# Fitting a helical minibinder to a tail fiber assembly protein

A protein surface that mixes strands, loops and helices poses a double chemical problem. Its nonpolar groups favor being covered, while its polar groups give up water at a cost unless a partner offers hydrogen bonds in return. The target here, a tail fiber assembly protein from Enterobacterales, presents such a surface to a 78-residue minibinder. All structures and binding effects described below are predicted by computation, and none has been measured in a laboratory.

Target sequence: YGYGECVMFYSTEIGFTVGRMSDSQVEITDDYWSELVIGQAGGKGIIANESGFPELSDPAPLTHDQQVAIANQKKAELLAAATFAISPLQYAVTAGIATDEEAARLTSWEDYRVAVMRTDTSTAPDIEWPTRPV

Starting binder sequence: QSSSRRLEREKFNELLNRLKRIRERFKRRVRERGLERLRPIVRSIEKNIEYLERAAKEGELERLINYLRFLIKKFEKI

Predicted structure:
Amino acid sequence: YGYGECVMFYSTEIGFTVGRMSDSQVEITDDYWSELVIGQAGGKGIIANESGFPELSDPAPLTHDQQVAIANQKKAELLAAATFAISPLQYAVTAGIATDEEAARLTSWEDYRVAVMRTDTSTAPDIEWPTRPV
Amino acid sequence: QSSSRRLEREKFNELLNRLKRIRERFKRRVRERGLERLRPIVRSIEKNIEYLERAAKEGELERLINYLRFLIKKFEKI
């Protein structure tokens, strides 16, 4: 299937369908629909022109909620990285085998983890992230 | 009801369920991987499922089976 004269139907209210669901839908070819779907998968939007025909457009800006969600994901990743760095250093200190350098690194990572935990992500995208230890 | 008509209904249901599984795979990619750009594709699949279910009540299953094959082929590539 997929003859050159196959059609899809589009309107802003319904979207793309293989059969007409409303008189408000315009026809497009399946090849053109495929180009639009590829563009959407790449982040482009769809807008209808004056005749109701769909065209690719630039992606919408991120909403505030989306920016907060991205920031919360980054916060979780930074906390996990700090915990990973702390775990062996904490053991070395607790077991009494840490070098002075390892003990200093533990303190730096612990301070960093607290600072990341306290970072307010509701102000996304304007977030001042703590500086990662060396 | 002829056995041919029953076989067409079974094929339609099989392919419709495949398309629904494709929908769920895209929904997981959006939810779990943050691929927000795929939300319009999920919506497109959902509208076509709505159309196909409504059209199936009118009994044109051979045509709808062909539509399902077309959609599955296109969306599996993405």
């Amino acid at each position: 299937y997929g003859y050159g004269e196959c059609v899809m139907f589009y309107s802003t209210e319904i979207g793309f369908t293989v059969g007409r669901m409303s008189d408000s839908q315009v026809e497009i070819t399946d090849d053109y629909w495929s180009e639009l779907v590829i563009g959407q998968a790449g982040g482009k939007g769809i807008i209808a022109n004056e005749s109701g025909f769909p065209e690719l457009s630039d992606p919408a800006p991120l909403t505030h909620d989306q920016q907060v969600a991205i920031a919360n994901q980054k916060k979780a990743e930074l906390l996990a990285a700090a915990t990973f760095a702390i775990s062996p250093l904490q053991y070395a200190v607790t077991a009494g085998i840490a070098t002075d350098e390892e003990a200093a690194r533990l303190t730096s990572w612990e301070d960093y983890r607290v600072a990341v935990m306290r970072t307010d992500t509701s102000t996304a995208p304007d977030i001042e992230w703590p500086t990662r230890p060396v | 009801q002829s056995s041919s008509r029953r076989l067409e209904r079974e094929k339609f249901n099989e392919l419709l369920n495949r398309l629904k599984r494709i929908r769920e795979r895209f929904k997981r990619r959006v939810r779990e991987r943050g691929l927000e750009r795929l939300r319009p594709i999920v919506r497109s699949i959902e509208k076509n499922i709505e159309y196909l279910e409504r059209a199936a009540k009118e009994g044109e299953l051979e045509r709808l089976i062909n539509y399902l094959r077309f959609l599955i082929k296109k969306f599996e590539k993405i």

The binder meets the target mainly through its second and third helices. Each mutant is made from the current lead, the best design so far, and compared with it.

## 1. K47R and F70N

This mutant ranks lower than the starting design. Binder K47, on the second helix, rests against target I14, while F70, on the third, spreads over target M8, V18, D30 and W33. After the edits, no reliable binding arrangement emerges. Replacing a broad ring with a small polar amide seems more disruptive than exchanging positive side chains, but the effects cannot be separated.

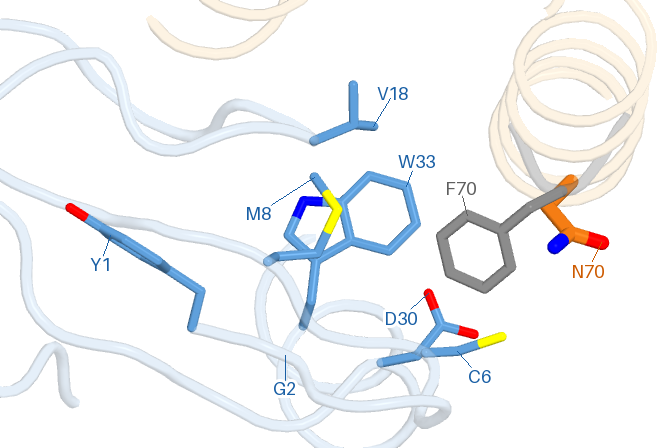
F70N near target M8, V18, D30 and W33, with the old side chain gray, the new one orange and target residues blue. These views use one predicted model apiece and draw its polar contacts as dashes; a bond that most other predictions lack is treated as absent in the text.

## 2. N66R

Computed binding goes up with N66R. The asparagine, on the binder's third helix, touches target Y1, whereas the arginine holds no consistent contact in this model. The contacts therefore leave the gain unexplained. The mutant becomes the current lead.

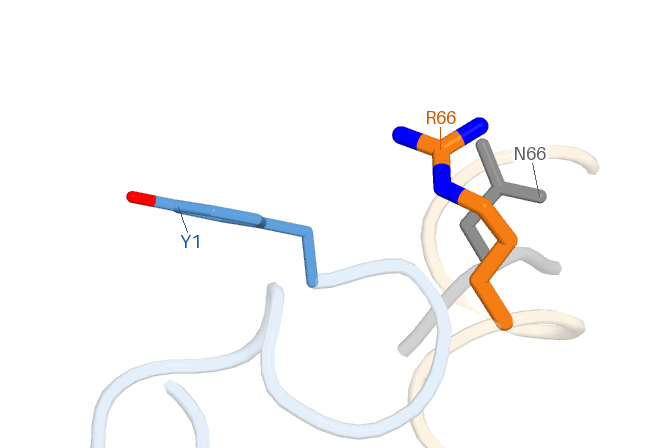
N66R beside target Y1.

## 3. E50R

E50R is predicted to be very harmful. The glutamate, on the binder's second helix, lies against target M21, and with arginine the binder finds no dependable placement. The edit reverses the charge and lengthens the side chain. Either could matter, and contact with an uncharged methionine does not reveal which.

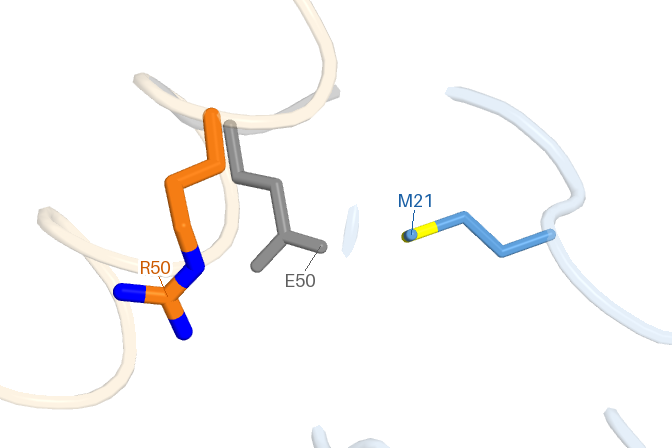
E50R near target M21, with the mutant overlaid on the earlier design's pose.

## 4. N48M

With N48M, predicted affinity is far lower. Binder N48, on the second helix, hydrogen-bonds to the backbone of target F16 and V18 and sits against T17. The mutant yields no trustworthy complex. An asparagine amide can both donate and accept hydrogen bonds, and methionine cannot reproduce that pairing, so the likely cost is target backbone left without a partner.

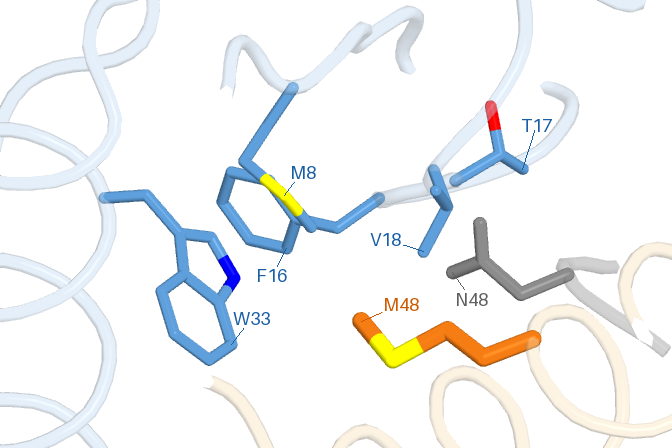
N48M among target M8, F16, T17, V18 and W33.

## 5. R31K and Y67Q

The mutant carrying R31K and Y67Q ranks far higher. Binder R31, on the first helix, only grazes target Q73, and the lysine has no lasting contact. On the third helix, Y67 leans on target C6 and V18. Glutamine gives up C6, but stays against V18 and hydrogen-bonds to its backbone.

That new bond is a plausible source of the gain, although neither edit is tested alone. Both pass into the current lead.

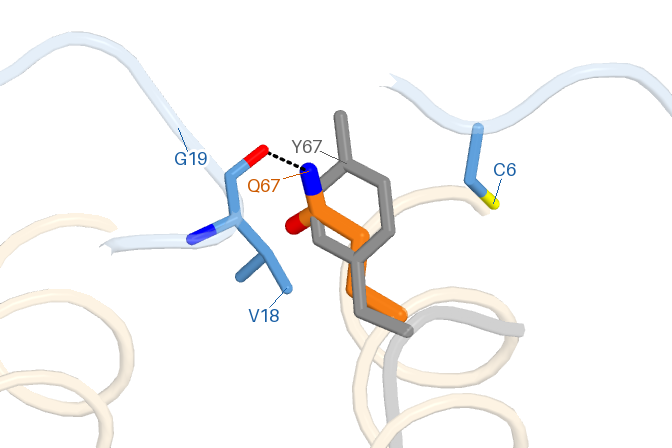
Y67Q beside target C6, V18 and G19.

## 6. R33A, E36D, N48S and L71I

Computed binding goes down sharply with these edits. Binder R33 skims target Q73 and binder E36 touches target Q66, while neither replacement holds a contact. S48 keeps the backbone bond to target V18 but loses the one to F16, along with the packing on T17. I71 still meets V18, and binder L52 joins it.

Serine may be too short to span the backbone as asparagine does. This agrees with N48M, though the other edits could contribute.

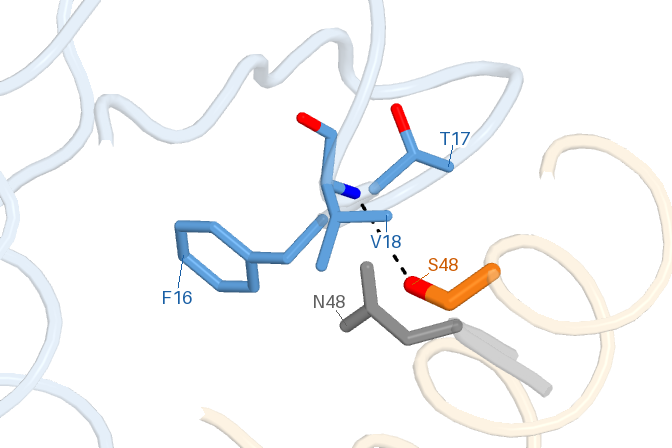
N48S beside target F16, T17 and V18.

## 7. Y51S

Y51S ranks far below the current lead. The tyrosine, on the binder's second helix, covers target V18, G19 and M21, and the serine mutant has no well-defined binding mode. Glycine lacks a side chain, so a flat ring can lie close to the loop there. Serine retains a hydroxyl but probably offers too little surface.

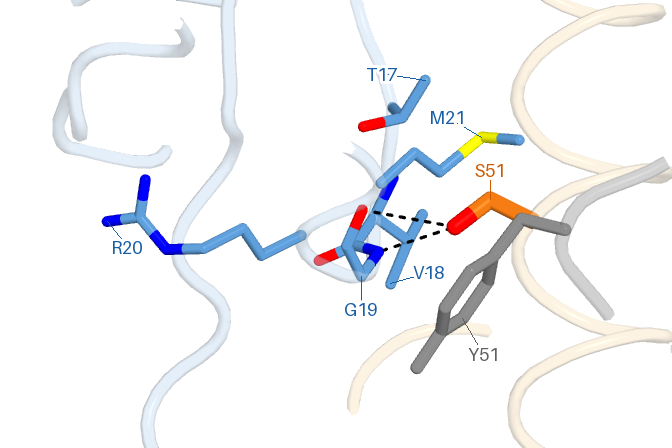
Y51S beside the target segment from T17 to M21.

## 8. F75L and I78Y

Together, F75L and I78Y are predicted to be strongly harmful. At the end of the binder's third helix, leucine touches target W33 as phenylalanine does. The terminal residue shifts from target V37 to I38 on becoming tyrosine. A smaller surface against the tryptophan or a poorly fitting terminal ring could be responsible, even though both positions stay nonpolar in large part and remain in contact.

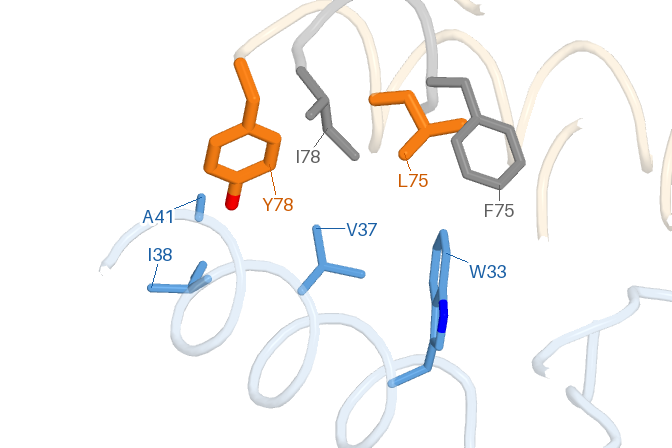
I78Y and F75L near target W33, V37, I38 and A41.

## 9. S44D

Predicted affinity is higher with S44D. The serine, on the binder's second helix, hardly reaches target F16, while aspartate packs against it and hydrogen-bonds to its backbone. Binder R43 also gains a bond to the backbone of target T12, and binder R37 loses its packing on target A41 and G42.

A carboxylate is a good acceptor for a backbone NH, which probably explains the benefit. D44 joins the current lead.

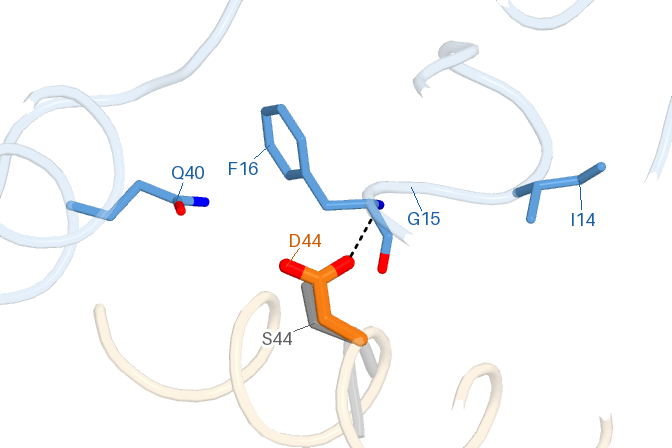
S44D beside target I14, G15, F16 and Q40.

## 10. L71S

L71S sends computed binding down steeply. The leucine, on the binder's third helix, packs against target V18, whereas serine touches W33 instead. Binder L52 and K74 pick up contacts, but R43 loses its bond to target T12, E50 leaves M21, and F70 leaves M8. Such scattered changes suggest that leucine's nonpolar bulk helps seat both helices.

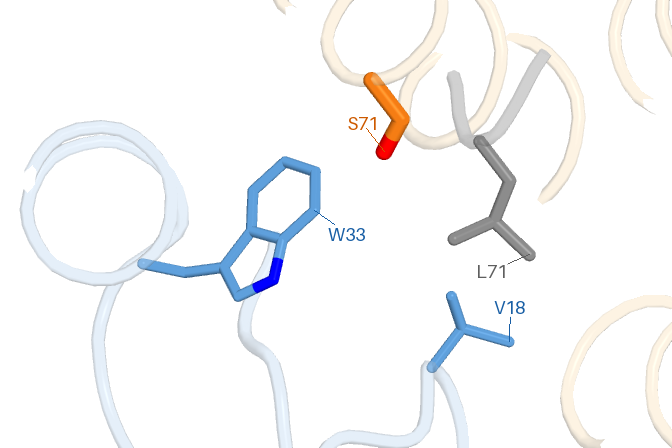
L71S near target V18 and W33.

## 11. D44E, N48L, R66S and L71M

This combination ranks much lower. In the current lead, binder D44 and N48 bond to the target backbone, R66 now touches target Y1, and L71 rests on V18. The mutant cannot be placed with confidence. Leucine at 48 has no side-chain hydrogen-bonding group, making it a likely culprit given N48M, but the other edits are not cleared.

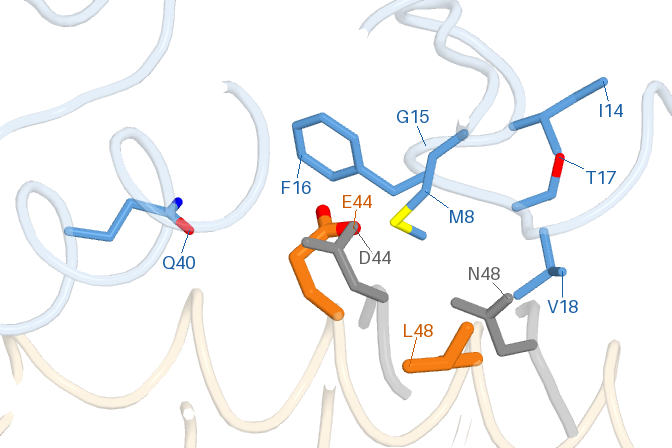
D44E and N48L near target M8, Q40 and the segment from I14 to V18.

## 12. F70L

F70L is predicted to be harmless, leaving the ranking about the same. Leucine keeps target D30 and W33 and trades M8 and V18 for C6. Nearby, binder L71 gains target W33, K74 packs on S34, and I78 moves from V37 to A41. An aromatic ring appears dispensable here when another nonpolar group can share the surface with its neighbors. The current lead keeps F70.

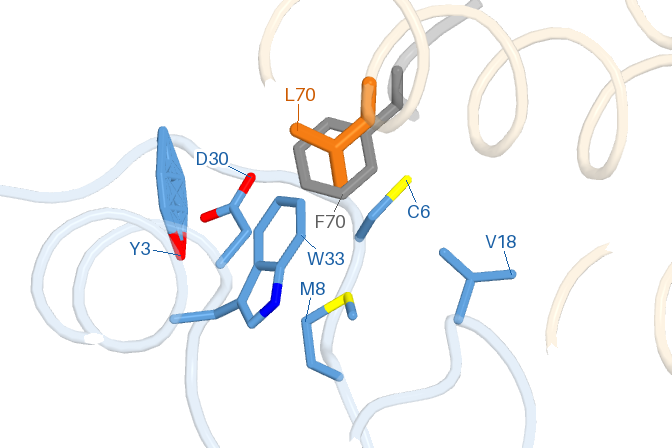
F70L among target Y3, C6, M8, V18, D30 and W33.

## 13. P40I, D44S, E50I and K74E

Predicted affinity is much lower for this mutant. In the current lead, binder P40 brushes target Q40, D44 bonds to F16, E50 touches M21, and K74 lies on W33 while bonding to S34. No convincing complex survives the edits. D44S undoes an earlier gain, and K74E may bring an unfavorable negative charge near target D30, but no edit is isolated.

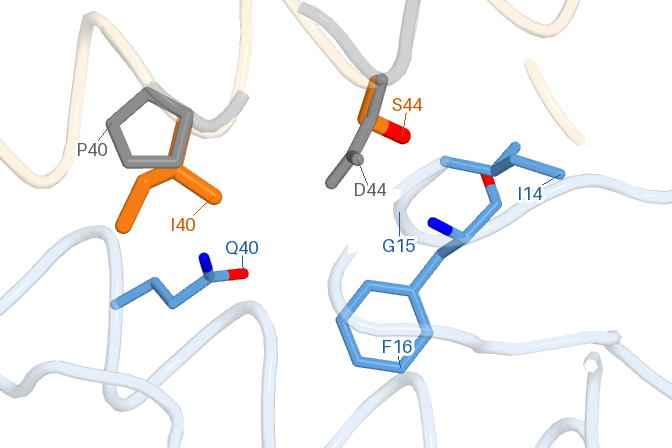
D44S and P40I near target I14, G15, F16 and Q40, with the mutant overlaid on the earlier design's pose.

## 14. Y51G, Q67D, L71V and K74I

These edits are predicted to do considerable harm. Binder G51 loses the tyrosine's hold on target V18, G19 and M21, and D67 touches V18 without bonding to its backbone. V71 shifts from V18 to target M8 and W33. I74 packs on W33, S34 and I38 but lacks lysine's hydrogen bond.

Fresh packing along the third helix apparently cannot offset the losses around target V18. Removing the ring at 51 is a natural suspect, since Y51S alone is so costly.

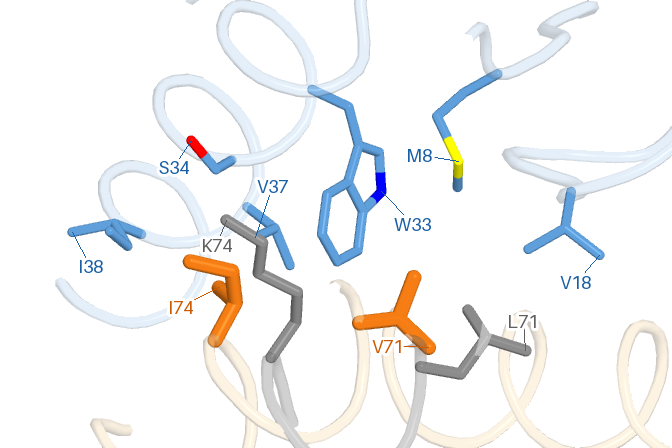
K74I and L71V among target M8, V18, W33, S34, V37 and I38.

## 15. L38D, D44E, R66M and F70M

Here computed binding goes down by a wide margin. Binder D38 loses leucine's light touch on target A41, and E44 stays against F16 without the backbone bond. M66 moves from target Y1 to C6, while M70 meets C6 and D30 but leaves M8, V18 and W33. Binder R37 and R43 also lose their bonds to the target backbone.

Glutamate keeps aspartate's charge, yet its extra methylene may misplace the carboxylate. That is only one possible cause among several.

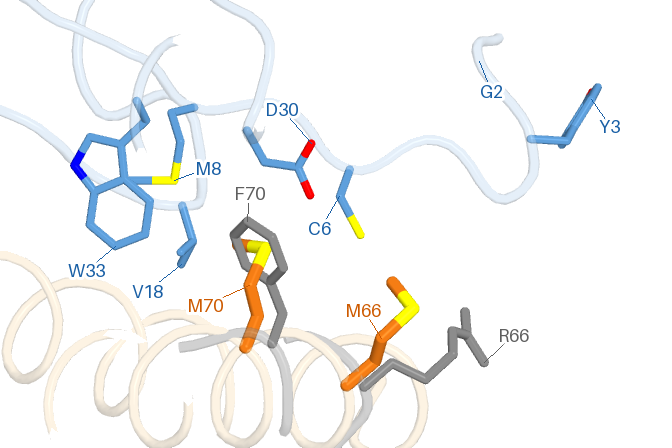
F70M and R66M near target Y3, C6, M8, V18, D30 and W33.

## 16. N13E, R37Q, F70L and K74V

The mutant with these edits ranks higher. Binder position 13, on the first helix, has no stable target contact before or after. Q37 preserves arginine's bond to the backbone of target A41 and its contact with G43, and adds packing on A41. L70 covers target C6, D30 and W33, and V74 packs on W33 and S34 without lysine's hydrogen bond. Binder L52, L71 and I78 gain contacts with target V18, W33 and A41, respectively.

Closer nonpolar packing may account for the gain. F70L alone makes little difference, which points to the other edits or their combination. All are carried into the current lead.

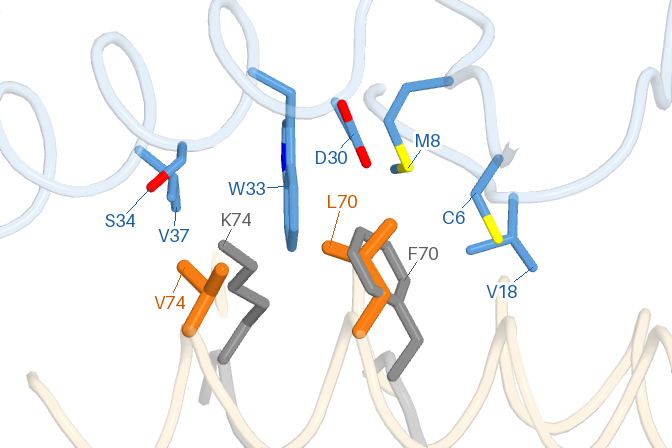
F70L and K74V among target C6, M8, V18, D30, W33, S34 and V37.

## 17. I41L

I41L leaves predicted affinity essentially unchanged. On the binder's second helix, isoleucine touches target V37 and A41, while leucine touches V37 and Q40. Binder K47 gains target T17 and M21, V74 gains V37, and E50 loses M21. The site seems to accept either isomer, and the current lead keeps I41.

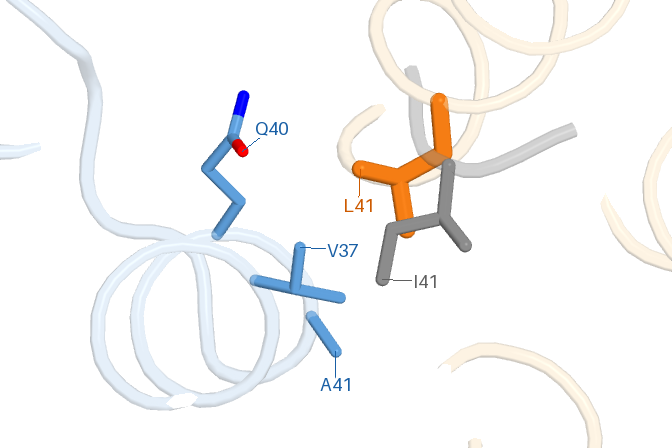
I41L beside target V37, Q40 and A41.

## What the target asks of a binder

Mutant 16 is the best design overall and ranks far higher than the start, with a confidently predicted interface. It carries N13E, R31K, R37Q, S44D, N66R, Y67Q, F70L and K74V.

Final binder sequence: QSSSRRLEREKFEELLNRLKRIRERFKRRVKERGLEQLRPIVRDIEKNIEYLERAAKEGELERLIRQLRLLIKVFEKI

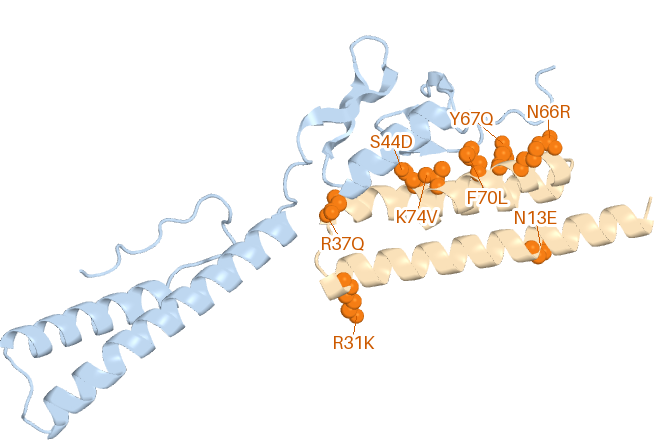
The final complex, with the target pale blue, the binder pale orange and side chains that differ from the start as orange spheres.

The predictions favor polar side chains that reach the target backbone from F16 to V18. Binder D44 bonds to F16, N48 bridges F16 and V18, and Q67 bonds to V18. Single edits support the first two, while the evidence for Q67 comes from a paired edit. At the edge of the site, either glutamine or arginine at binder position 37 can bond to the backbone of target A41.

Around these bonds, the predictions favor nonpolar cover. Binder Y51 lays a broad ring over target V18, G19 and M21, and L71 supplies bulk against V18 and W33. Binder L70, V74 and F75 surround target W33, while I41 and I78 cover V37 and A41. Position 70 accepts phenylalanine or leucine, and position 41 isoleucine or leucine. Arginine is favored over asparagine at 66, for no evident structural reason.

The clearest edits to avoid are methionine at 48, arginine at 50, and serine at 51 or 71. Combined edits also advise caution about lengthening D44, shortening N48 or Q67, making position 70 polar, and changing F75 and I78 together.